# A nanobody against a DUF1330 domain-containing protein

The target, a DUF1330 domain-containing protein from Bacteroidota: MNLHNQISPTPDQLKALMALPKDQPVVMLNILKFNGEEGKAAYQRYLQNAMPFVKKSEGKLIWKGKALHTVIGDPDDQPDVFLLVEYPSIAHFLAMVADPGYQEVAKDRTLGLKYGGLIASGKDVAIW

The starting nanobody: QVQLQESGGGLVQAGGSLRLSCAASGSNFKVYAMGWYRQAPGKQRELVAAILRDGGAAYANSVKGRFTISRDNAANTVYLQMNSLKPEDTAVYYCNVQAQLQGALPVSYWGQGTQVTVSS

Computed backbone of the complex, before any changes:
């Protein structure tokens, strides 16, 4: 899994996201690496200022965790933080990211991250 | 669709300077942010520097004070001035442009890469 050089989707990744079922809940897994202490501070500002937009789109931060240690994998490949944000649908997520107010506060996300992986996952979707 | 044209790479002695440029072209897009990443052989691609439309910039700690990112908004062009180059700066440098089509989510476009080689 190569998340190390991305902070926004490619055109193909966005197209694939838009092709997913639109009326099912989605949990967005954020895998974050900060650009030093200045980057960490910028991301904290972003998260604080972005939460009203997350809430407006009925999103919910359901889990946050600091990455402590890479137990399996490349030891040089360790993010700083994981976030799980749940939305009622992909359409709710897309509406948030299209909001010009959100895009203004998201400038701090762009400056704050060395990388920011984002994976859409299904809530309670049958795995087997 | 956004197309990127990179230039400015090459071979330089340690302590020397290079200037990279990357111009974004296409129709019906707005540039949200621009930046440079680099990848040395056998290593992961890493952020070097990023710049917002308003000039706000961030740098990797390894290049602070040596590299300067700048942009020409009218030409949709980003520059990376690389001074005091070290052998560890040897890598393929990739231009990244985050572009918005009609108010959509900013989407990353990548250049083909330009080789920078710093000899000792």
């Amino acid at each position: 899994m190569n998340l190390h050089n991305q902070i926004s989707p490619t055109p193909d990744q966005l197209k694939a996201l838009m092709a997913l079922p639109k009326d099912q809940p989605v949990v967005m897994l954020n895998i974050l690496k900060f650009n030093g202490e200045e980057g960490k501070a910028a991301y904290q500002r972003y998260l604080q200022n972005a939460m009203p937009f997350v809430k407006k789109s009925e999103g919910k931060l359901i889990w946050k965790g600091k990455a402590l240690h890479t137990v399996i994998g490349d030891p040089d490949d360790q993010p700083d933080v994981f976030l799980l944000v749940e939305y009622p649908s992909i359409a709710h997520f897309l509406a948030m990211v299209a909001d010009p107010g959100y895009q203004e506060v998201a400038k701090d996300r762009t400056l704050g991250l060395k990388y920011g992986g984002l994976i859409a996952s299904g809530k309670d979707v049958a795995i087997w | 669709q956004v197309q990127l044209q990179e230039s400015g790479g090459g071979l330089v002695q340690a302590g020397g300077s290079l200037r990279l440029s990357c111009a974004a072209s296409g129709s019906n897009f707005k540039v949200y942010a621009m930046g440079w990443y680099r990848q040395a052989p056998g290593k992961q691609r890493e952020l070097v520097a990023a710049i917002l439309r308003d000039g706000g910039a961030a740098y990797a700690n390894s290049v602070k004070g040596r590299f300067t990112i700048s942009r020409d908004n009218a030409a949709n062009t980003v520059y990376l001035q690389m001074n005091s180059l070290k052998p560890e700066d040897t890598a393929v440098y990739y231009c990244n442009v985050q572009a918005q089509l009609q108010g959509a989510l900013p989407v990353s476009y990548w250049g083909q890469g330009t080789q920078v080689t710093v000899s000792s």

The site included the target's N-terminal loop around Ser8 and Pro9, a hydrophobic patch at Leu14 and Val97, and a helical stretch from Gln103 to Leu111. The binder's CDR3 lay mainly on the loop and the patch, while CDR1 and CDR2 met the helical stretch. Residues are numbered sequentially along each chain, not by an antibody scheme.

All structures were predicted, and each outcome came from a computed interface score, not an experiment. Each mutant was compared with its parent, the best design up to that point.

## The CDR2 and CDR3 contact patches

The first mutant had serine in place of Leu52, isoleucine in place of Ala57, asparagine in place of Tyr59 and valine in place of Gln98, and it ranked far lower. In the parent, binder Leu52 lay against target Lys107, Thr110 and Leu111, a surface that small, polar serine would probably cover poorly. The mutant could not be placed reliably, so its own contacts were unknown.

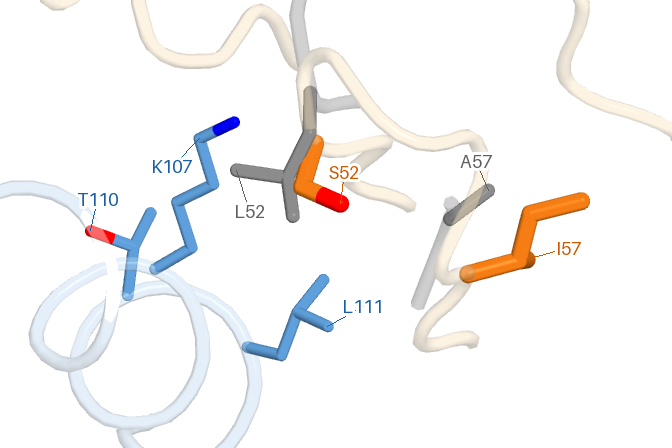
Serine in place of Leu52 and isoleucine in place of Ala57 near target Lys107, Thr110 and Leu111, with old side chains gray, new ones orange and target residues blue. Each close-up shows one of several predicted models, with close polar atoms joined by dashes; the text follows the consensus of the predictions, so the two can differ.

With tyrosine in place of Gly56, isoleucine in place of Leu105, valine in place of Pro106 and alanine in place of Val107, the modelled interface deteriorated sharply. Binder Val107 had rested on target Pro9, Thr10, Pro11 and Leu14. Alanine offers less nonpolar surface, though it could not be blamed alone.

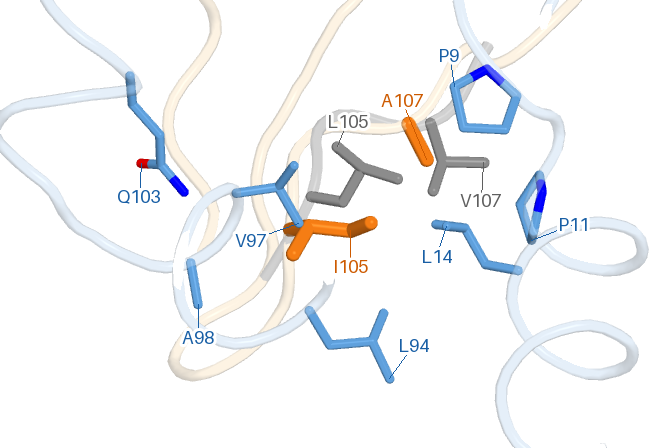
Alanine in place of Val107 and isoleucine in place of Leu105, with target Pro9, Pro11, Leu14 and Val97.

Serine in place of Leu105, by itself, was far inferior by the score. The leucine had packed against target Pro9 and Val97, and without it no dependable pose emerged. This patch apparently needed a sizeable hydrophobic side chain.

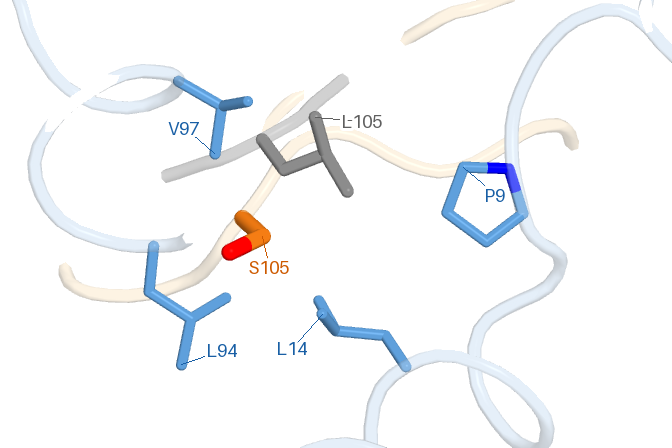
Serine in place of Leu105, overlaid on the parent's pose, with target Pro9, Leu14, Leu94 and Val97.

The next mutant combined isoleucine in place of Leu52, glycine in place of Tyr59, leucine in place of Ala104 and glycine in place of Pro106. It ranked much lower. Binder Tyr59 had hydrogen-bonded to target Asn35 through its backbone. Glycine could keep such a bond, but the new glycines may have loosened both loops.

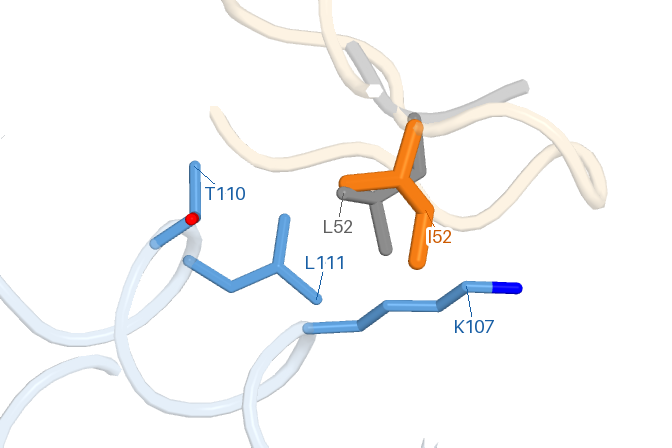
Isoleucine in place of Leu52, with target Lys107, Thr110 and Leu111.

## CDR2 around target Leu111

Glycine in place of Ala57 made the modelled interface much worse. The alanine had only grazed target Leu111, so contacts did not explain the loss. Added backbone flexibility was a possible cause.

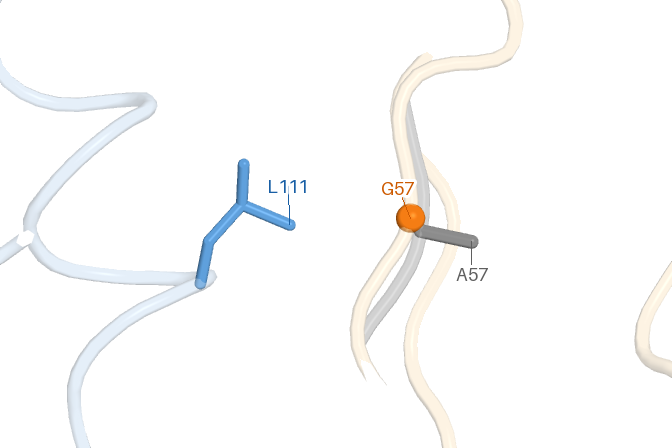
Glycine in place of Ala57, beside target Leu111.

A mutant with valine in place of Gly56 ranked far below the parent. The glycine had likewise made little contact with target Leu111. Valine branches close to the backbone and may have strained the CDR2 turn, but no reliable pose was available to show this.

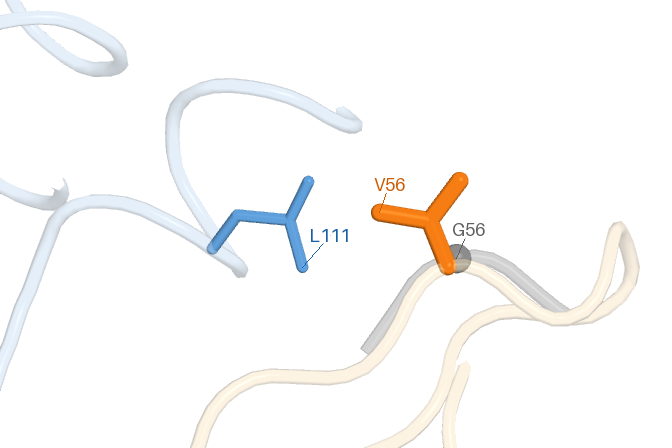
Valine in place of Gly56, beside target Leu111.

Tyrosine in place of Leu52, isoleucine in place of Gly56, leucine in place of Gly103 and aspartate in place of Leu105 together proved greatly inferior by the score. Aspartate brought a charge to the binder position facing target Pro9 and Val97, and isoleucine repeated valine's branching at position 56. Either could have contributed.

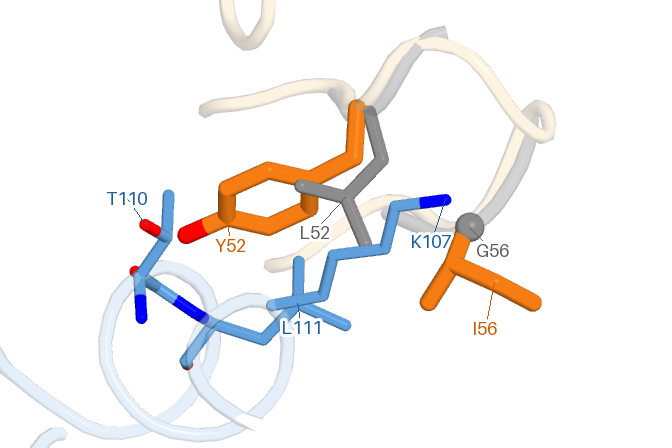
Tyrosine in place of Leu52 and isoleucine in place of Gly56, overlaid on the parent's pose, with target Lys107, Thr110 and Leu111.

Another mutant carried threonine in place of Leu52, serine in place of Asp54, glycine in place of Ala57 and methionine in place of Val107, and it too ranked far lower. Glycine at binder position 57 had already been damaging alone. The result therefore said little about whether methionine could fit against target Pro9 and Pro11.

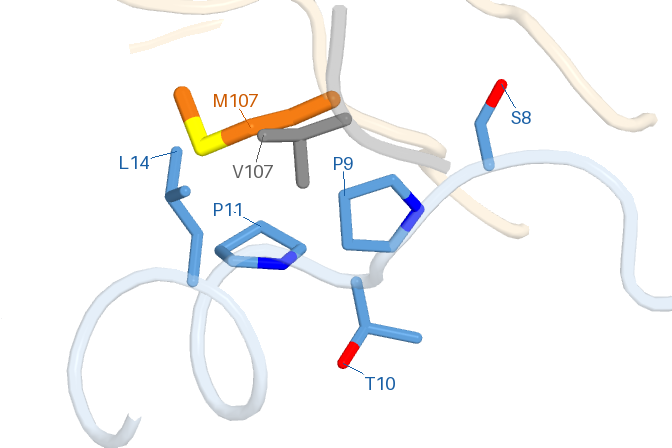
Methionine in place of Val107, with target Ser8, Pro9, Thr10, Pro11 and Leu14.

## CDR3 and the neighbours of target Thr110

With glutamate in place of Gln98, the modelled interface improved. The glutamine had packed against target Ile7, whereas the glutamate only brushed Ser8 and Thr110. Elsewhere, binder Leu105 gained packing with target Leu14 and Leu94. Binder Tyr32 traded its hydrogen bonds to the backbone of target Gln103 and Lys107 for one to the Gln103 side chain, and binder Gln100 lost its bond to Gln103. The benefit may have come indirectly, from a resettling of CDR3. This mutant became the parent.

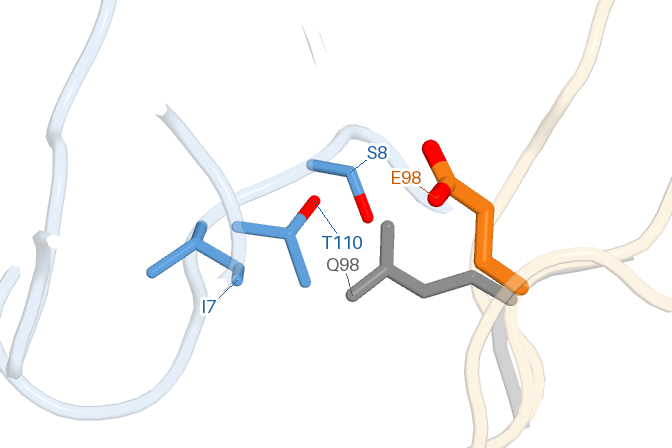
Glutamate in place of Gln98, with target Ile7, Ser8 and Thr110.

Leucine in place of Ala58 sent the design far down the ranking. The alanine had already sat against target Leu111, and the mutant had no trustworthy pose. There was probably too little room for a larger side chain, even a hydrophobic one.

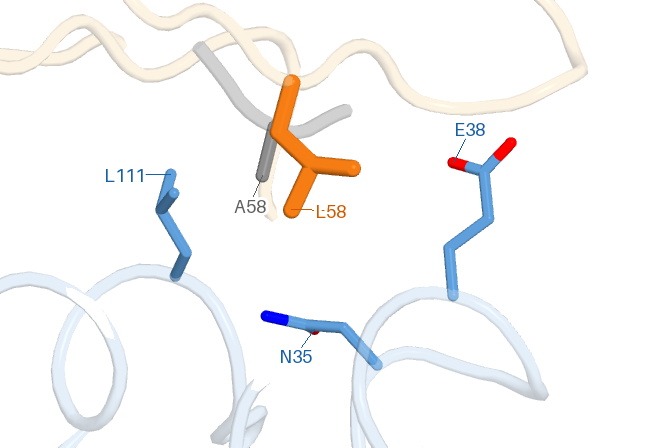
Leucine in place of Ala58, with target Asn35, Glu38 and Leu111.

Methionine in place of Leu105 was far superior by the score. In this parent the leucine touched target Leu14, Leu94, Val97 and Ala98, whereas methionine lay against Pro9 and Val97. Binder Tyr32 returned to bonding with the backbone of target Gln103 and Lys107. Since the packing did not broaden, the flexible, unbranched side chain may simply have fitted the patch more easily. The mutation was carried forward alongside Glu98.

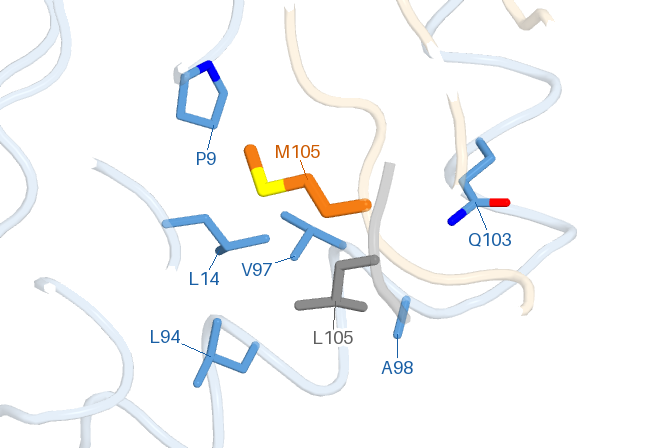
Methionine in place of Leu105, with target Pro9, Leu14, Leu94, Val97 and Ala98.

Serine in place of Ala33 left the ranking essentially unchanged. Both side chains made only marginal contact with target Thr110. A hydrogen bond appeared between binder Glu98 and that threonine but brought no evident benefit, and the parent kept its alanine.

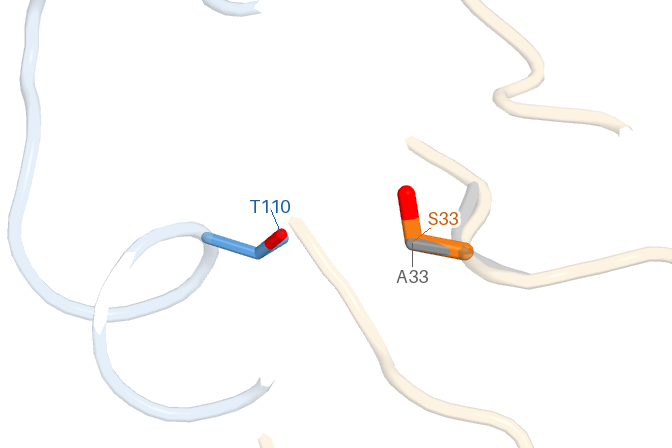
Serine in place of Ala33, beside target Thr110.

## The helical stretch and the N-terminal loop

The modelled interface deteriorated badly with tryptophan in place of Tyr32, glycine in place of Ala57, leucine in place of Pro106 and asparagine in place of Val107. Tryptophan lacks the hydroxyl with which binder Tyr32 could bond to the target backbone, and asparagine is polar for the surface around target Pro11. However, glycine at position 57 could have accounted for the loss alone.

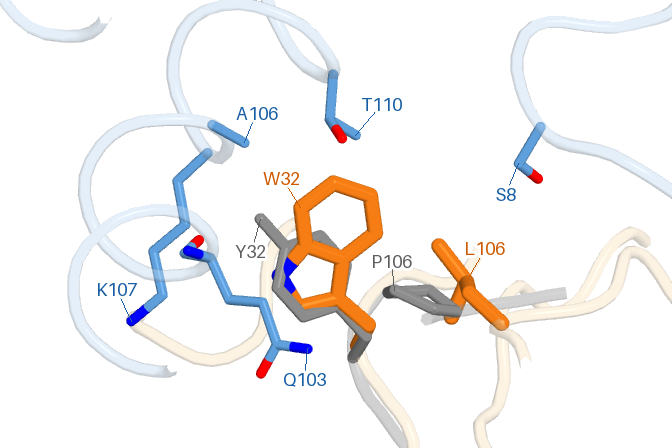
Tryptophan in place of Tyr32 and leucine in place of Pro106, overlaid on the parent's pose, with target Ser8, Gln103 and Lys107.

Serine in place of Ala33, asparagine in place of Leu52, valine in place of Ser108 and proline in place of Tyr109 gave a much lower-ranking mutant. The serine had been neutral alone, which pointed to the other mutations. Binder Ser108 had hydrogen-bonded to target Ser8, and Tyr109 had covered target Pro11. Valine has no hydroxyl, and proline may have distorted the adjoining backbone.

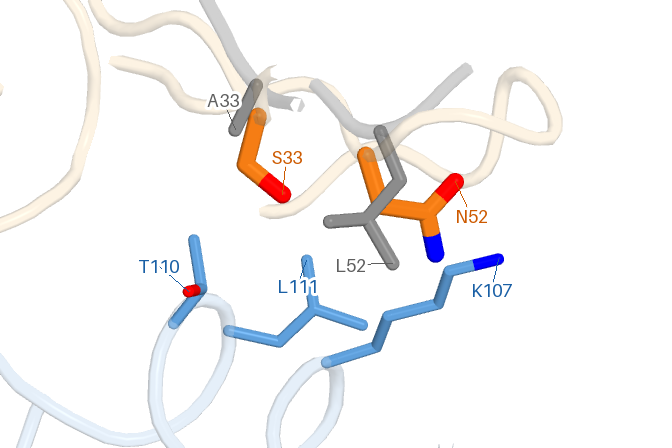
Asparagine in place of Leu52 and serine in place of Ala33, overlaid on the parent's pose, with target Lys107, Thr110 and Leu111.

Arginine in place of Ser108 was markedly inferior by the score. Besides its bond to target Ser8, the serine had formed a backbone-to-backbone hydrogen bond with Pro9. Such close pairing probably left no space for a long, charged side chain.

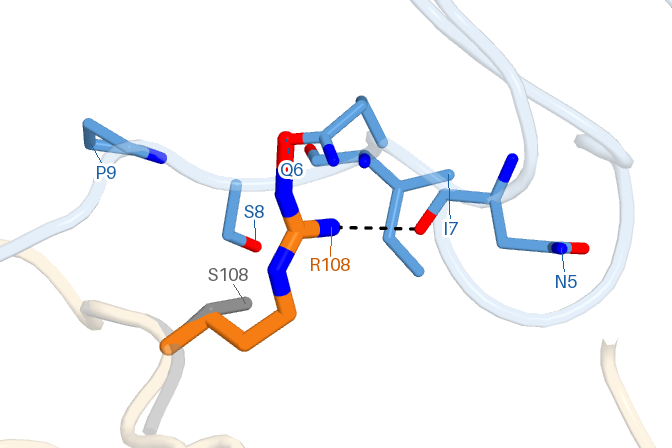
Arginine in place of Ser108, with target Asn5 through Pro9.

A mutant with tyrosine in place of Leu52, phenylalanine in place of Ala58, asparagine in place of Glu98 and isoleucine in place of Tyr109 ranked far lower. The aromatic rings may have crowded target Leu111, as leucine at position 58 seemed to do. The mutant also gave up binder Glu98, which in this parent touched target Ile7 and hydrogen-bonded to Ser8.

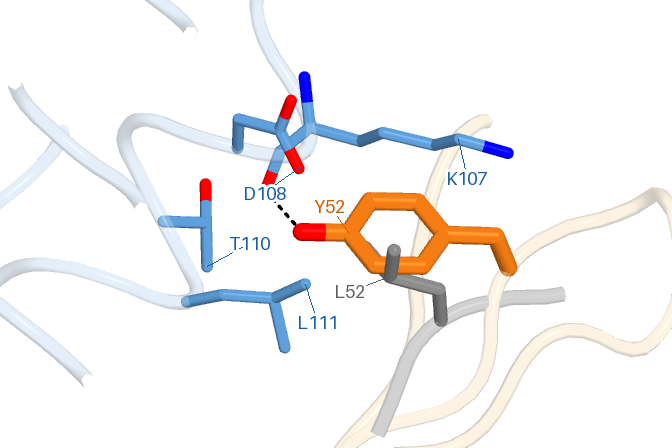
Tyrosine in place of Leu52, with target Lys107, Asp108, Thr110 and Leu111.

Histidine in place of Tyr32, valine in place of Leu52, arginine in place of Gly56 and serine in place of Ala58 together ranked higher. Binder Arg56 packed against target Leu111 and formed a salt bridge with Asp108, despite lying near the like charge of target Arg45. Unlike valine at that position, arginine is slender near the backbone and long enough to reach a distant partner.

Binder Val52 kept leucine's partners, and Ser58 stayed against target Leu111. Binder His32 still touched target Gln103 but lacked tyrosine's hydrogen bonds. Binder Asp54 gained a salt bridge with target Lys107, and Met105 reached Leu14, while Glu98 lost contact with Ile7. The salt bridges plausibly helped, but no mutation was isolated, and all four were kept.

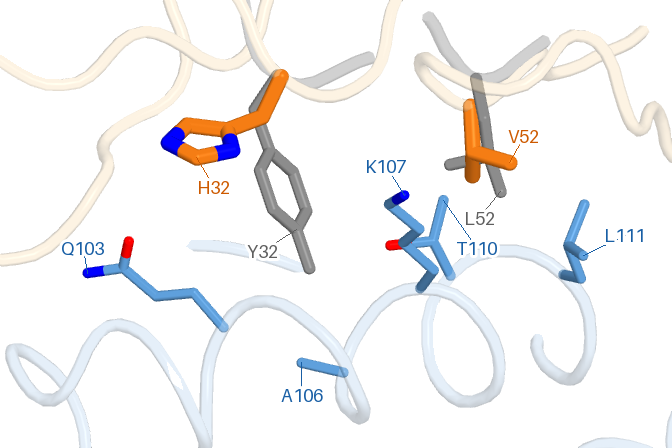
Valine in place of Leu52 and histidine in place of Tyr32, with target Gln103, Lys107, Thr110 and Leu111.

## The whole interface

That mutant was the best overall and ranked far above the start, with a confidently predicted interface. It carried His32, Val52, Arg56, Ser58, Glu98 and Met105.

Its sequence: QVQLQESGGGLVQAGGSLRLSCAASGSNFKVHAMGWYRQAPGKQRELVAAIVRDGRASYANSVKGRFTISRDNAANTVYLQMNSLKPEDTAVYYCNVEAQLQGAMPVSYWGQGTQVTVSS

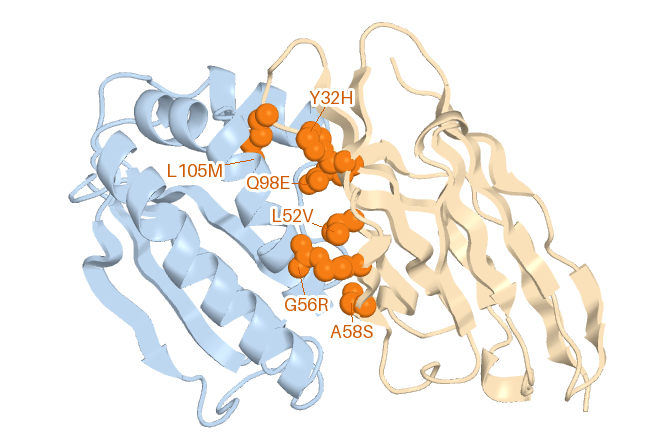
The final complex, with the target pale blue, the binder pale orange and side chains that differ from the start shown as orange spheres.

The predictions favored a flexible hydrophobic side chain at binder position 105, with methionine covering target Pro9, Leu14, Phe93 and Val97. Beside it, they favored keeping Val107 and Tyr109 on the surface around target Pro11, and a small hydrogen-bonding serine at 108. Glutamate was preferred to glutamine at 98, although its direct contacts did not explain why.

Along the helical stretch, the best model placed an aliphatic residue at binder position 52 and small ones at 57 and 58. Binder Asp54 and Arg56 complemented target Lys107 and Asp108, though their separate contributions were untested. The framework contacts with target His4, Asn5 and Glu38 were present in both the starting and final designs and were never mutated.

Single mutations argued against serine at 105, valine at 56, glycine at 57, leucine at 58 and arginine at 108. In these predictions, the target favored a binder that covered its hydrophobic patch without crowding Leu111 or the N-terminal loop.